# Reading a Nanobody Interface on RNA Polymerase Subunit Beta, Edit by Edit

The surface this nanobody covers is built from helices and mixes greasy patches with charged side chains. It belongs to DNA-directed RNA polymerase subunit beta, possibly to just one domain of it.

Target sequence: MPEHHRPIRRPTRSFDNIVGSHDPAEETRIAHATASALLTRVRADDSGESADRLVAFTAEHGIDEIAELWSKAPSRTLPGALWRLYVLQLAIHGDPQTAALLYERGRVELASADAVVAGAPVPADPDELVVLIDAILHGAFRGDFAVALDRAAAFCRVQASGATHVADDYEATEPQRASELTTRALRLSSYAQDLSASAVLWRIDGLV

Starting nanobody, the first parent sequence: EVQLVESGGGLVQAGGSLRLSCVASGITSNLLLMAWYRQPPGNERDWVATILGDFGFYADSVKGRFTVSRDNAKNTLYLQMNSLEPEDTATYYCWDILTDIWGQGTLVTVSS

This is the structural model for those sequences.
């Protein structure tokens, strides 16, 4: 069998052989292996303490090198989905005031046209928005993973709509900020599509 | 019940090498997310390296010199330390992040 399930990386392989660890195919294999192992281990803990520790750890310390590993995987794979959830958590925790503004504005615009958004919780302030994103992450590690991915996708749609409308408000007076928000909206829309597709794949045992 | 026991510390001359071991008991073959920290004499604990599965990453001060690895058959986490310098002198601890269990530490002394 090829080495897809073997831990072939050895400590005795010298740093002169680091090129092999930067091989895109090998990095992809490691990203899938680590994402699968982490999700499986954390979800097997019926107490939920491992999930709580992981969510708290990523919020406080970051997992930048692990996240970078997962960022190189295709968007609609398990590591690609986990990376997008992490980036979303990081963005909300890093600027909850802006995130709350975008969420409120986007929810108003989408609530009449999107039944999932209309039924979603309405955070009263930035702290409640942080609680919301953390609850989505806890759901990914403790509950129905596909439902958590769908909730994250909906969250991204609301944020993207908010960013688009706030960008329009600033177009004339702060064009640099409007441009940044437009770029953010496009990224969030892409995340929403990828997370929603990943939820579909998970339900049919196809999210690898 | 999980316990972590470090070993392999000792006195070594600058430029030398040591391999530290961290043996886990009560963890059923899952050293999935583990870290090494070190506490120099009179100082705070500093992060050294972390492993997720077989993927290791490192503090800048040790990158290229230290390698973290594991052997799940032996429930053992390793830290291979090469090109040691006096600044590497510290008590080294392993940490199981998902269970928040720390070992007791093993002393490494690097003499000039």
């Amino acid at each position: 069998m090829p080495e897809h399930h073997r831990p072939i990386r050895r400590p005795t392989r010298s740093f002169d052989n680091i090129v092999g660890s930067h091989d895109p195919a090998e990095e992809t294999r490691i990203a899938h292996a680590t994402a699968s192992a982490l999700l499986t281990r954390v979800r097997a803990d019926d107490s939920g303490e491992s999930a709580d520790r992981l969510v708290a750890f990523t919020a406080e310390h970051g997992i930048d090198e692990i996240a970078e590993l997962w960022s190189k995987a295709p968007s609609r794979t398990l590591p690609g989905a986990l990376w997008r959830l992490y980036v979303l958590q990081l963005a909300i925790h890093g600027d909850p005031q802006t995130a709350a503004l975008l969420y409120e504005r986007g929810r108003v615009e989408l609530a009449s046209a999107d039944a999932v958004v209309a039924g979603a919780p309405v955070p009263a302030d930035p702290d409640e928005l942080v609680v919301l994103i953390d609850a989505i992450l806890h759901g990914a590690f403790r509950g129905d993973f596909a439902v958590a991915l769908d909730r994250a996708a909906a969250f991204c749609r609301v944020q993207a709509s908010g960013a688009t409308h706030v960008a329009d408000d600033y177009e004339a007076t702060e064009p640099q900020r409007a441009s940044e928000l437009t770029t953010r909206a496009l990224r969030l829309s892409s995340y929403a599509q990828d997370l929603s597709a990943s939820a579909v794949l998970w339900r049919i045992d196809g999210l690898v | 019940e999980v316990q972590l026991v470090e070993s392999g510390g000792g006195l070594v001359q600058a430029g030398g090498s040591l391999r530290l071991s961290c043996v886990a008991s009560g963890i059923t073959s899952n050293l999935l997310l583990m870290a090494w920290y070190r506490q120099p004499p009179g100082n705070e604990r500093d992060w050294v390296a972390t492993i997720l599965g077989d993927f290791g990453f490192y503090a800048d001060s040790v990158k290229g010199r230290f390698t973290v690895s594991r052997d799940n058959a032996k429930n053992t986490l390793y830290l291979q330390m090469n090109s040691l310098e006096p600044e590497d002198t510290a008590t080294y601890y392993c940490w199981d992040i998902l269970t928040d269990i720390w070992g007791q530490g093993t002393l490494v002394t690097v003499s000039s």

Residues are numbered sequentially along each chain. On the target, Ile30, Ala33, Thr34, Ala37, Leu38, Ile66, Leu69 and Trp70 offer mostly greasy contacts, Val42, Leu54 and Phe57 offer more, and Arg41, Arg53 and Glu65 bring charge. Nobody has measured binding here: the structures and the outcomes alike are computed predictions.

## Leu32 to Tyr, Leu52 to Ser, Phe55 to Tyr

Problem: Leu32 in CDR1 becomes Tyr, while in CDR2 Leu52 becomes Ser and Phe55 becomes Tyr. How does the mutant fare?

Solution: It scores far below the parent sequence in predicted affinity. In the parent, Leu32 lies against target Ala37, Leu38 and Arg41, Leu52 against Thr34 and Ile66, and Phe55 against Ile30 and Leu69. The mutant's modelled pose is too uncertain to show what replaces them. Polar Ser probably suits the greasy Ile66 poorly, but the three edits cannot be separated.

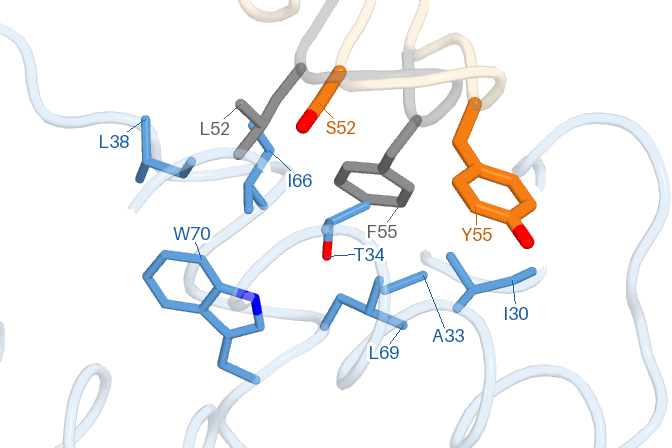
Close-up of Phe55 to Tyr and Leu52 to Ser near target Ile30, Thr34 and Ile66, with old side chains gray, new ones orange and target residues blue. Dashes in these pictures mark polar contacts in a single prediction; the text counts only contacts that most of the models share.

## Phe55 to Asn, Leu98 to Val

Problem: Phe55 in CDR2 becomes Asn and Leu98 in CDR3 becomes Val. What happens to the prediction?

Solution: Predicted affinity decreases greatly, so the parent sequence stays. Phe55 covers target Ile30 and Leu69; Leu98 covers Val42 and Leu54, and its backbone hydrogen-bonds to Arg53. The mutant has no reliable pose to compare. Both edits shrink a greasy side chain, which plausibly weakens the packing.

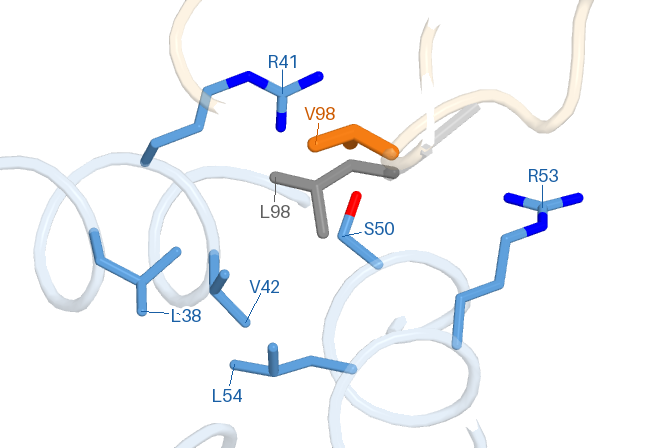
Close-up of Leu98 to Val, laid onto the earlier design's pose, near target Val42, Arg53 and Leu54.

## Asn30 to Asp, Ile97 to Val

Problem: Asn30 in CDR1 becomes Asp and Ile97 in CDR3 becomes Val. Does the mutant score above or below its parent?

Solution: Above, and it becomes the new parent sequence. Asn30 only grazes target Arg41, whereas Asp30 forms a salt bridge with it. Residue 97 rests on target Phe57 before and after. The pose also shifts, bringing Trp47 against Glu65 and Leu98 against Arg41. Opposite charges meeting at Arg41 probably help, though the edits arrive together.

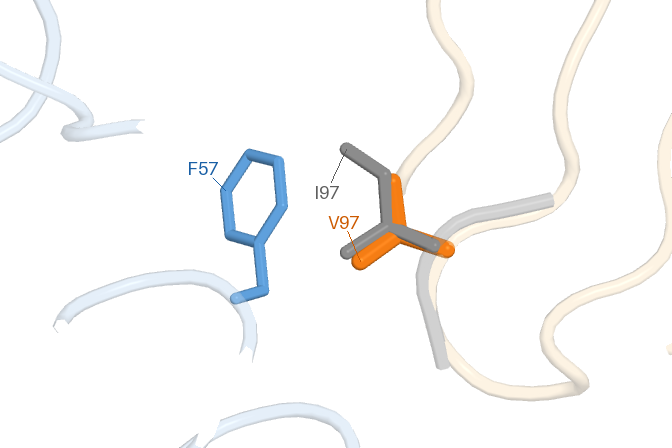
Close-up of Ile97 to Val at target Phe57, with the old binder laid onto the new pose.

## Phe55 to Tyr, Thr99 to Asp

Problem: Phe55 in CDR2 becomes Tyr and Thr99 in CDR3 becomes Asp. Where does this leave predicted affinity?

Solution: It increases, and this mutant is the next parent sequence. Phe55 now sits on target Ile30 alone; Tyr55 keeps that contact and adds Thr34. Thr99 merely brushes Arg53, while Asp99 forms a salt bridge with Arg41. As the pose shifts, Phe57 reaches Leu69 and Lys63 pairs with Glu65, but Leu32 loses Leu38. The added charge pairing is a likely contributor, not an isolated cause.

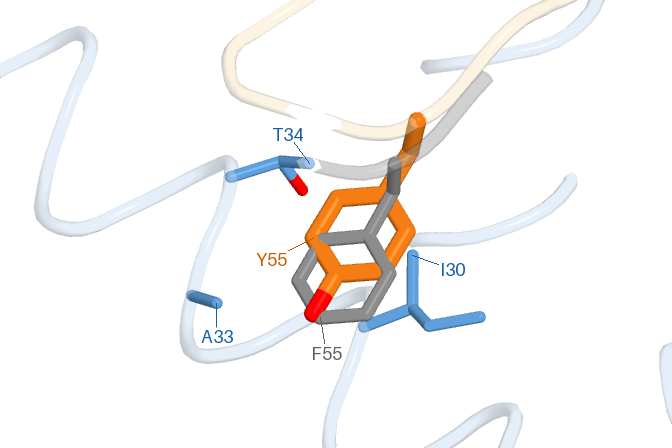
Close-up of Phe55 to Tyr near target Ile30, Ala33 and Thr34.

## Ser29 to Leu, Leu31 to Phe, Val97 to Ile

Problem: In CDR1, Ser29 becomes Leu and Leu31 becomes Phe; in CDR3, Val97 becomes Ile. Is the result any different?

Solution: The mutant scores below the parent sequence, which remains in place. Positions 29 and 31 have no steady target contact in either version, and residue 97 stays against target Phe57. These contacts do not explain the drop.

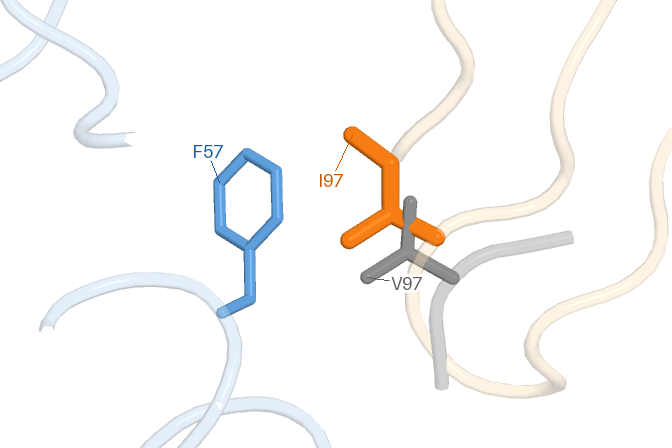
Close-up of Val97 to Ile at target Phe57.

## Asp30 to Gly, Asp99 to Thr

Problem: Asp30 in CDR1 becomes Gly and Asp99 in CDR3 becomes Thr. What do the predictions say?

Solution: Predicted affinity falls far below the parent's. Both Asp residues form salt bridges with target Arg41. Gly30 touches nothing steadily, and Thr99 makes only slight contact with Arg41 and Arg53. Losing both negative charges beside Arg41 is a plausible reason, though the pair of edits cannot show how much each one costs.

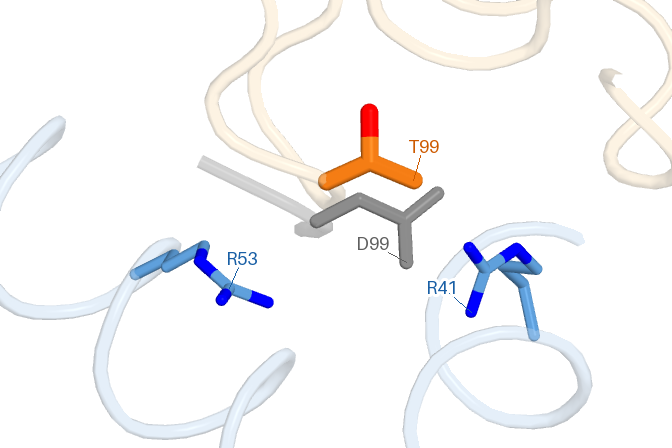
Close-up of Asp99 to Thr near target Arg41 and Arg53.

## Tyr55 to Ser, Leu98 to His, Asp100 to Glu

Problem: Tyr55 in CDR2 becomes Ser, and in CDR3 Leu98 becomes His and Asp100 becomes Glu. Does the interface tolerate this?

Solution: Not according to the model, which scores the mutant far below the parent sequence. Before the edits, Tyr55 covers target Ile30 and Thr34, Leu98 covers Arg41 and Val42 with a backbone hydrogen bond to Arg53, and Asp100 lies against Arg53. Afterward the placement is too unsure to read. More polar side chains at 55 and 98 probably fit their greasy neighbors less well.

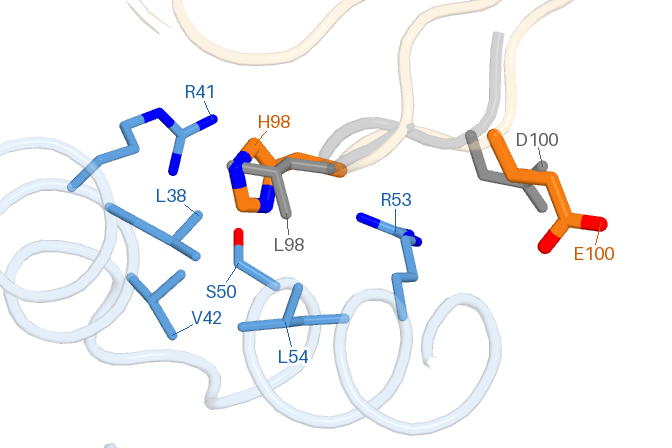
Close-up of Leu98 to His and Asp100 to Glu, laid onto the earlier design's pose, near target Arg41, Val42 and Arg53.

## Thr50 to Met, Phe57 to Lys

Problem: Two CDR2 residues change: Thr50 becomes Met and Phe57 becomes Lys. How does the mutant compare?

Solution: It scores below the parent sequence. Thr50 grazes target Gly62 and Ile66; Met50 has no steady contact. Phe57 spans Glu65, Ile66 and Leu69, but Lys57 keeps only Glu65. The shifted pose gains a salt bridge from Asp54 to Arg29 and loses the one from Lys63 to Glu65. Swapping an aromatic ring for a charged chain likely costs greasy packing.

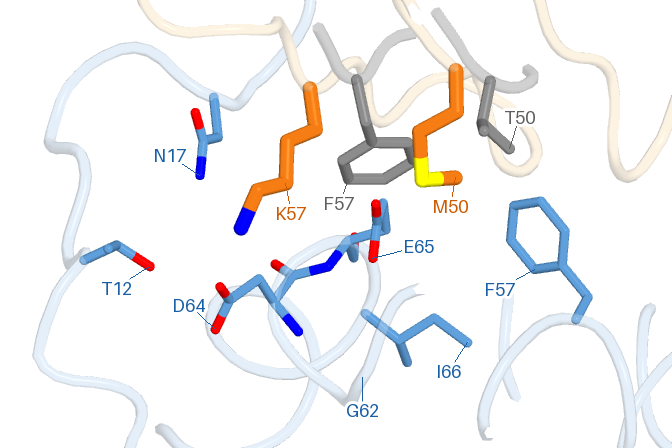
Close-up of Phe57 to Lys and Thr50 to Met near target Gly62, Glu65 and Ile66.

## Leu33 to Ile, Tyr55 to Asp

Problem: Leu33 in CDR1 becomes Ile and Tyr55 in CDR2 becomes Asp. Which way does the prediction move?

Solution: Predicted affinity decreases by a large margin. Residue 33 stays on target Phe57. Asp55 gains a salt bridge with Arg29 and keeps Ile30, but gives up Thr34. The new charge pair evidently does not rescue the score; losing the aromatic ring may matter more.

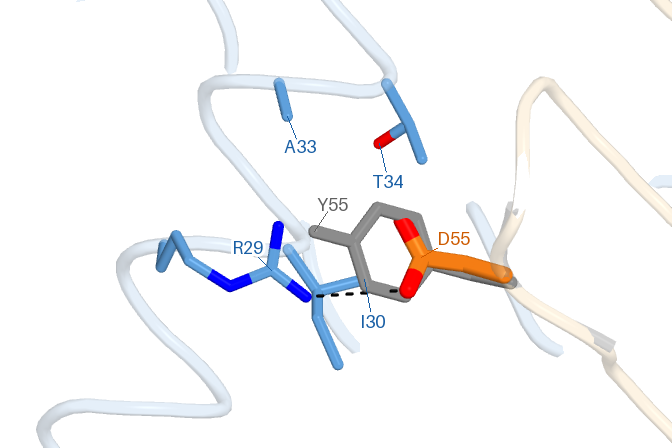
Close-up of Tyr55 to Asp near target Arg29, Ile30 and Thr34.

## Leu52 to Asn, Leu98 to Asp

Problem: Leu52 in CDR2 becomes Asn and Leu98 in CDR3 becomes Asp. What follows?

Solution: The mutant scores about level with the parent sequence, which is kept. Leu52 covers target Thr34, Leu38 and Ile66, while Leu98 covers Arg41 and Val42. In the mutant, the nanobody is modelled in a different place: Asn52 meets Leu201, and Asp98 pairs with Arg76 and touches Gln193. The near tie therefore says little about these side chains at the original site.

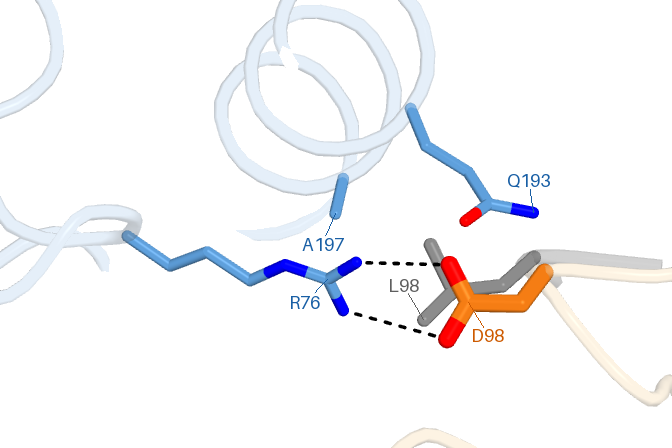
Close-up of Leu98 to Asp near target Arg76 and Gln193, with the old binder laid onto the new pose.

## Leu32 to Tyr, Val97 to Trp

Problem: Leu32 in CDR1 becomes Tyr and Val97 in CDR3 becomes Trp. Can the interface take both?

Solution: The mutant scores far below its parent in predicted affinity. Leu32 lies on target Ala37 and Arg41, and Val97 on Phe57; no dependable pose shows their replacements. Two much larger side chains may simply crowd the interface.

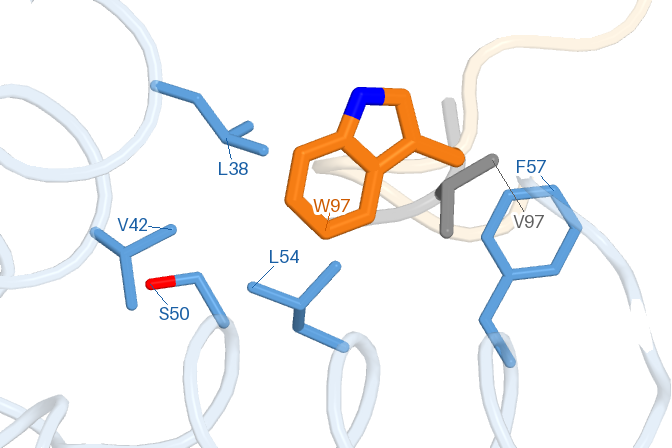
Close-up of Val97 to Trp near target Val42, Leu54 and Phe57.

## Leu52 to Phe, Phe57 to Met

Problem: In CDR2, Leu52 becomes Phe and Phe57 becomes Met. What is the effect?

Solution: A large decrease in predicted affinity. Phe52 keeps target Thr34, Leu38 and Ile66 and adds Ile63 and Trp70. Met57 keeps Glu65 and gains Ile63, but loses Ile66 and Leu69. Tyr55 also moves from Thr34 to Phe15 and Ile66. Loss of the aromatic ring at 57 may contribute, but the longer contact list at 52 leaves the size of the drop unexplained.

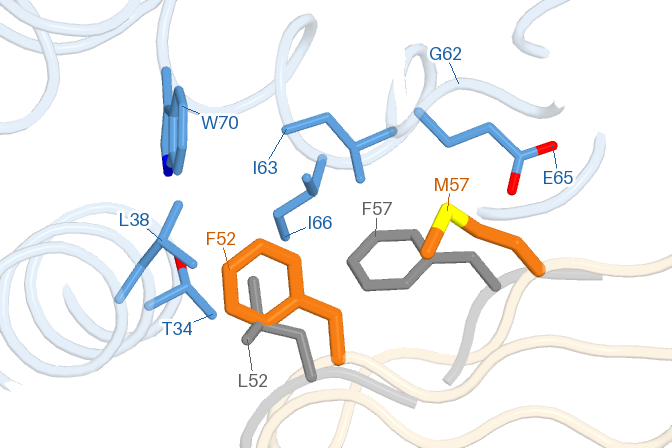
Close-up of Leu52 to Phe and Phe57 to Met near target Ile63, Ile66 and Trp70.

## Leu32 to Val, Thr50 to Leu, Gly53 to Ala

Problem: Leu32 in CDR1 becomes Val; in CDR2, Thr50 becomes Leu and Gly53 becomes Ala. Does the parent sequence hold?

Solution: No, the mutant scores above it and takes its place. Val32 keeps target Arg41 but drops Ala37. Leu50 settles against Ile66, which Thr50 only grazes, and Ala53 lightly touches Ala37. Greasy Leu50 meeting greasy Ile66 is a reasonable explanation, yet the gain belongs to the set.

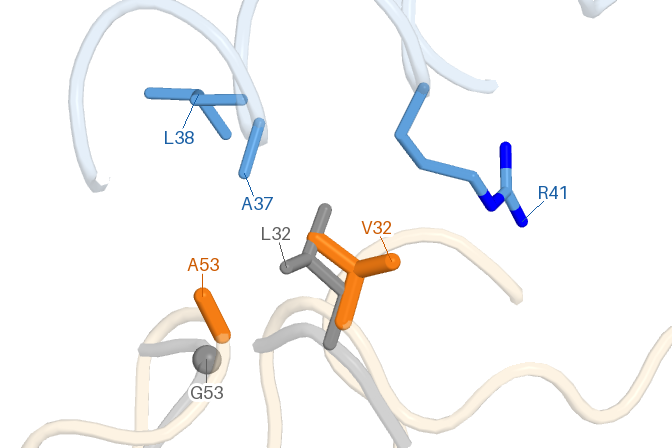
Close-up of Leu32 to Val and Gly53 to Ala near target Ala37, Leu38 and Arg41.

## Leu50 to Tyr, Leu98 to Met, Asp99 to Asn

Problem: Leu50 in CDR2 becomes Tyr, and in CDR3 Leu98 becomes Met and Asp99 becomes Asn. What is the verdict?

Solution: The mutant scores below the parent sequence. Tyr50 trades target Ile66 for Phe57 and a hydrogen bond to the backbone of Gly62. Met98 keeps Leu98's contacts and adds Leu38 and Ser50. Asn99 holds Arg41 by a hydrogen bond instead of a salt bridge. That lost charge is one plausible cost, since contacts elsewhere grow.

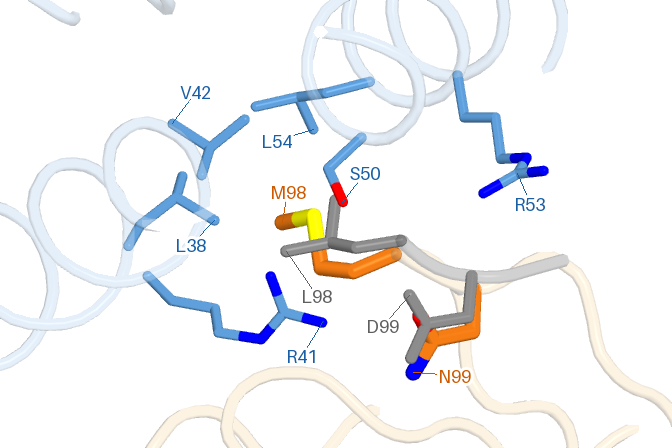
Close-up of Leu98 to Met and Asp99 to Asn near target Arg41, Ser50 and Arg53.

## Leu50 to His, Asp100 to Ser

Problem: Leu50 in CDR2 becomes His and Asp100 in CDR3 becomes Ser. Does predicted affinity move?

Solution: Hardly: the mutant scores about level, and the parent sequence stays. His50 keeps target Ile66 and adds Phe57 and Ile63, while residue 100 remains on Arg53. Asp30 exchanges its salt bridge with Arg41 for a backbone hydrogen bond, and Ser29 hydrogen-bonds to Arg41. These gains and losses may roughly cancel.

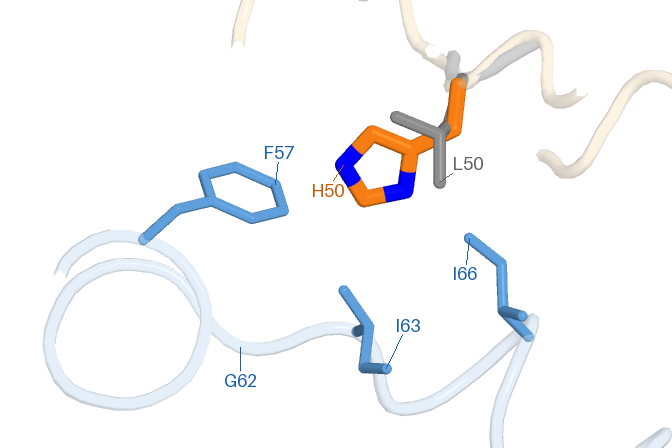
Close-up of Leu50 to His near target Phe57, Ile63 and Ile66, with the old binder laid onto the new pose.

## Val97 to Ser, Asp99 to Asn

Problem: Two CDR3 residues change: Val97 becomes Ser and Asp99 becomes Asn. How large is the effect, if any?

Solution: Large, with the mutant scoring far below the parent sequence. Val97 leaves target Phe57, and Ser97 only grazes Arg53. Asn99 loses the salt bridge and barely meets Arg41 and Arg53. Leu98 also loses Leu54, though Tyr58 gains Ile18. Less greasy contact and less charge pairing together fit the drop.

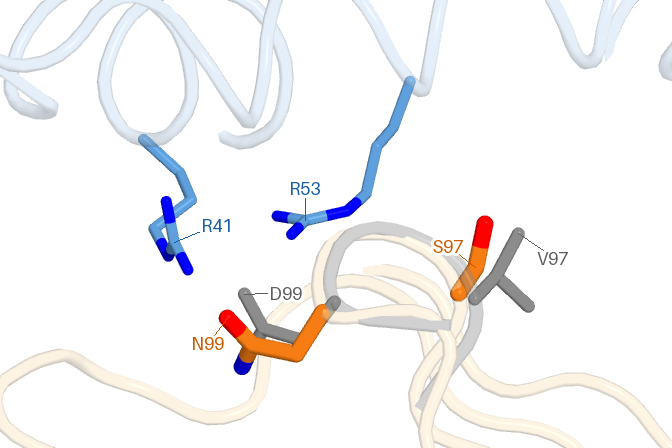
Close-up of Asp99 to Asn and Val97 to Ser near target Arg41 and Arg53, with the old binder laid onto the new pose.

## Tyr55 to Phe, Asp99 to Thr

Problem: Tyr55 in CDR2 becomes Phe and Asp99 in CDR3 becomes Thr. Is the mutant a match for its parent?

Solution: It scores below. Phe55 keeps target Ile30 and Thr34 and even adds Ala33. Thr99 replaces the Arg41 salt bridge with a backbone hydrogen bond to Arg53, while Leu98 loses its own. With packing at 55 intact, the missing charge at 99 is the likelier cost.

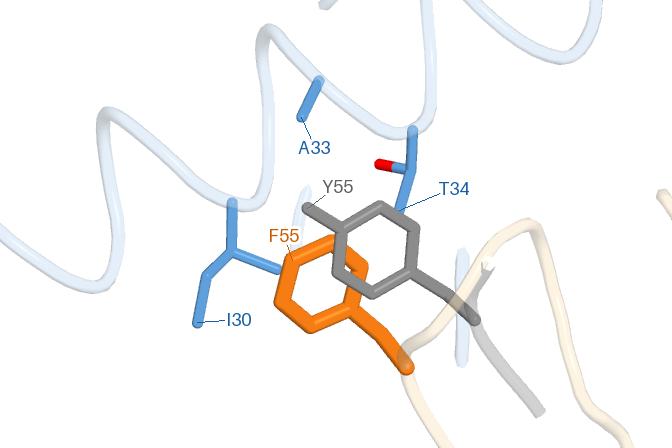
Close-up of Tyr55 to Phe near target Ile30, Ala33 and Thr34.

## Tyr55 to Leu, Val97 to Thr, Leu98 to His

Problem: Tyr55 in CDR2 becomes Leu, and in CDR3 Val97 becomes Thr and Leu98 becomes His. What does the model predict?

Solution: Much lower affinity than the parent's. The parent places Tyr55 on target Ile30 and Thr34, Val97 on Phe57, and Leu98 on Arg41, Val42 and Leu54; the mutant's pose is too doubtful to compare. More polar residues at 97 and 98 probably suit the greasy neighbors poorly.

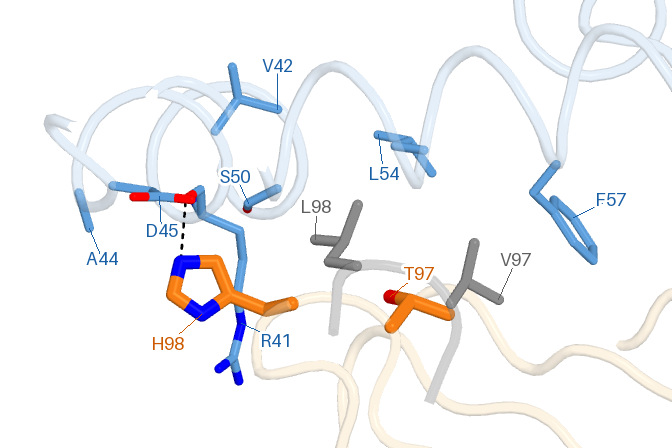
Close-up of Leu98 to His and Val97 to Thr near target Val42, Leu54 and Phe57.

## The Best Design

The overall best is the mutant that introduced Val32, Leu50 and Ala53, on top of Asp30, Tyr55, Val97 and Asp99. It scores far above the starting nanobody in predicted affinity.

Best sequence: EVQLVESGGGLVQAGGSLRLSCVASGITSDLVLMAWYRQPPGNERDWVALILADYGFYADSVKGRFTVSRDNAKNTLYLQMNSLEPEDTATYYCWDVLDDIWGQGTLVTVSS

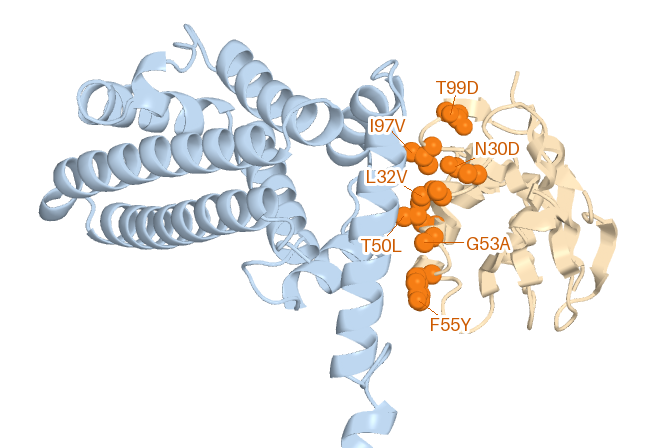
The whole final complex, with the target pale blue, the binder pale orange and the side chains that differ from the start as orange spheres.

## What This Target Wants from a Binder

The predictions favor negative charge facing target Arg41. Asp30 and Asp99 supply it, and every mutant that replaces Asp99 scores lower, though always alongside other edits. At 100, Asp lies on Arg53, but Ser in its place comes with a near tie, so that charge looks less critical.

They also favor greasy or aromatic side chains over the helices. Tyr55 covers Ile30 and Thr34, and the Asn, Ser, Asp and Leu versions all fall far behind in combination; Phe keeps the packing. Phe57 spans Glu65, Ile66 and Leu69, where Lys and Met both accompany losses. Leu52 and Leu50 meet Ile66, although His50 appears in a near tie.

In CDR3, compact Val97 suits target Phe57, and Leu98 fills the area around Val42 and Leu54. Val, His and Met at 98 all accompany lower scores, while Asp98 comes with a different pose. In CDR1, Val32 belongs to the best design, whereas Tyr32 twice appears in mutants that score far lower.

What the predictions advise against, then, is removing charge near Arg41, placing polar residues on the greasy patches, and adding bulk at 32 or 97. Because edits came in groups, each lesson is a well-supported guess rather than an isolated effect.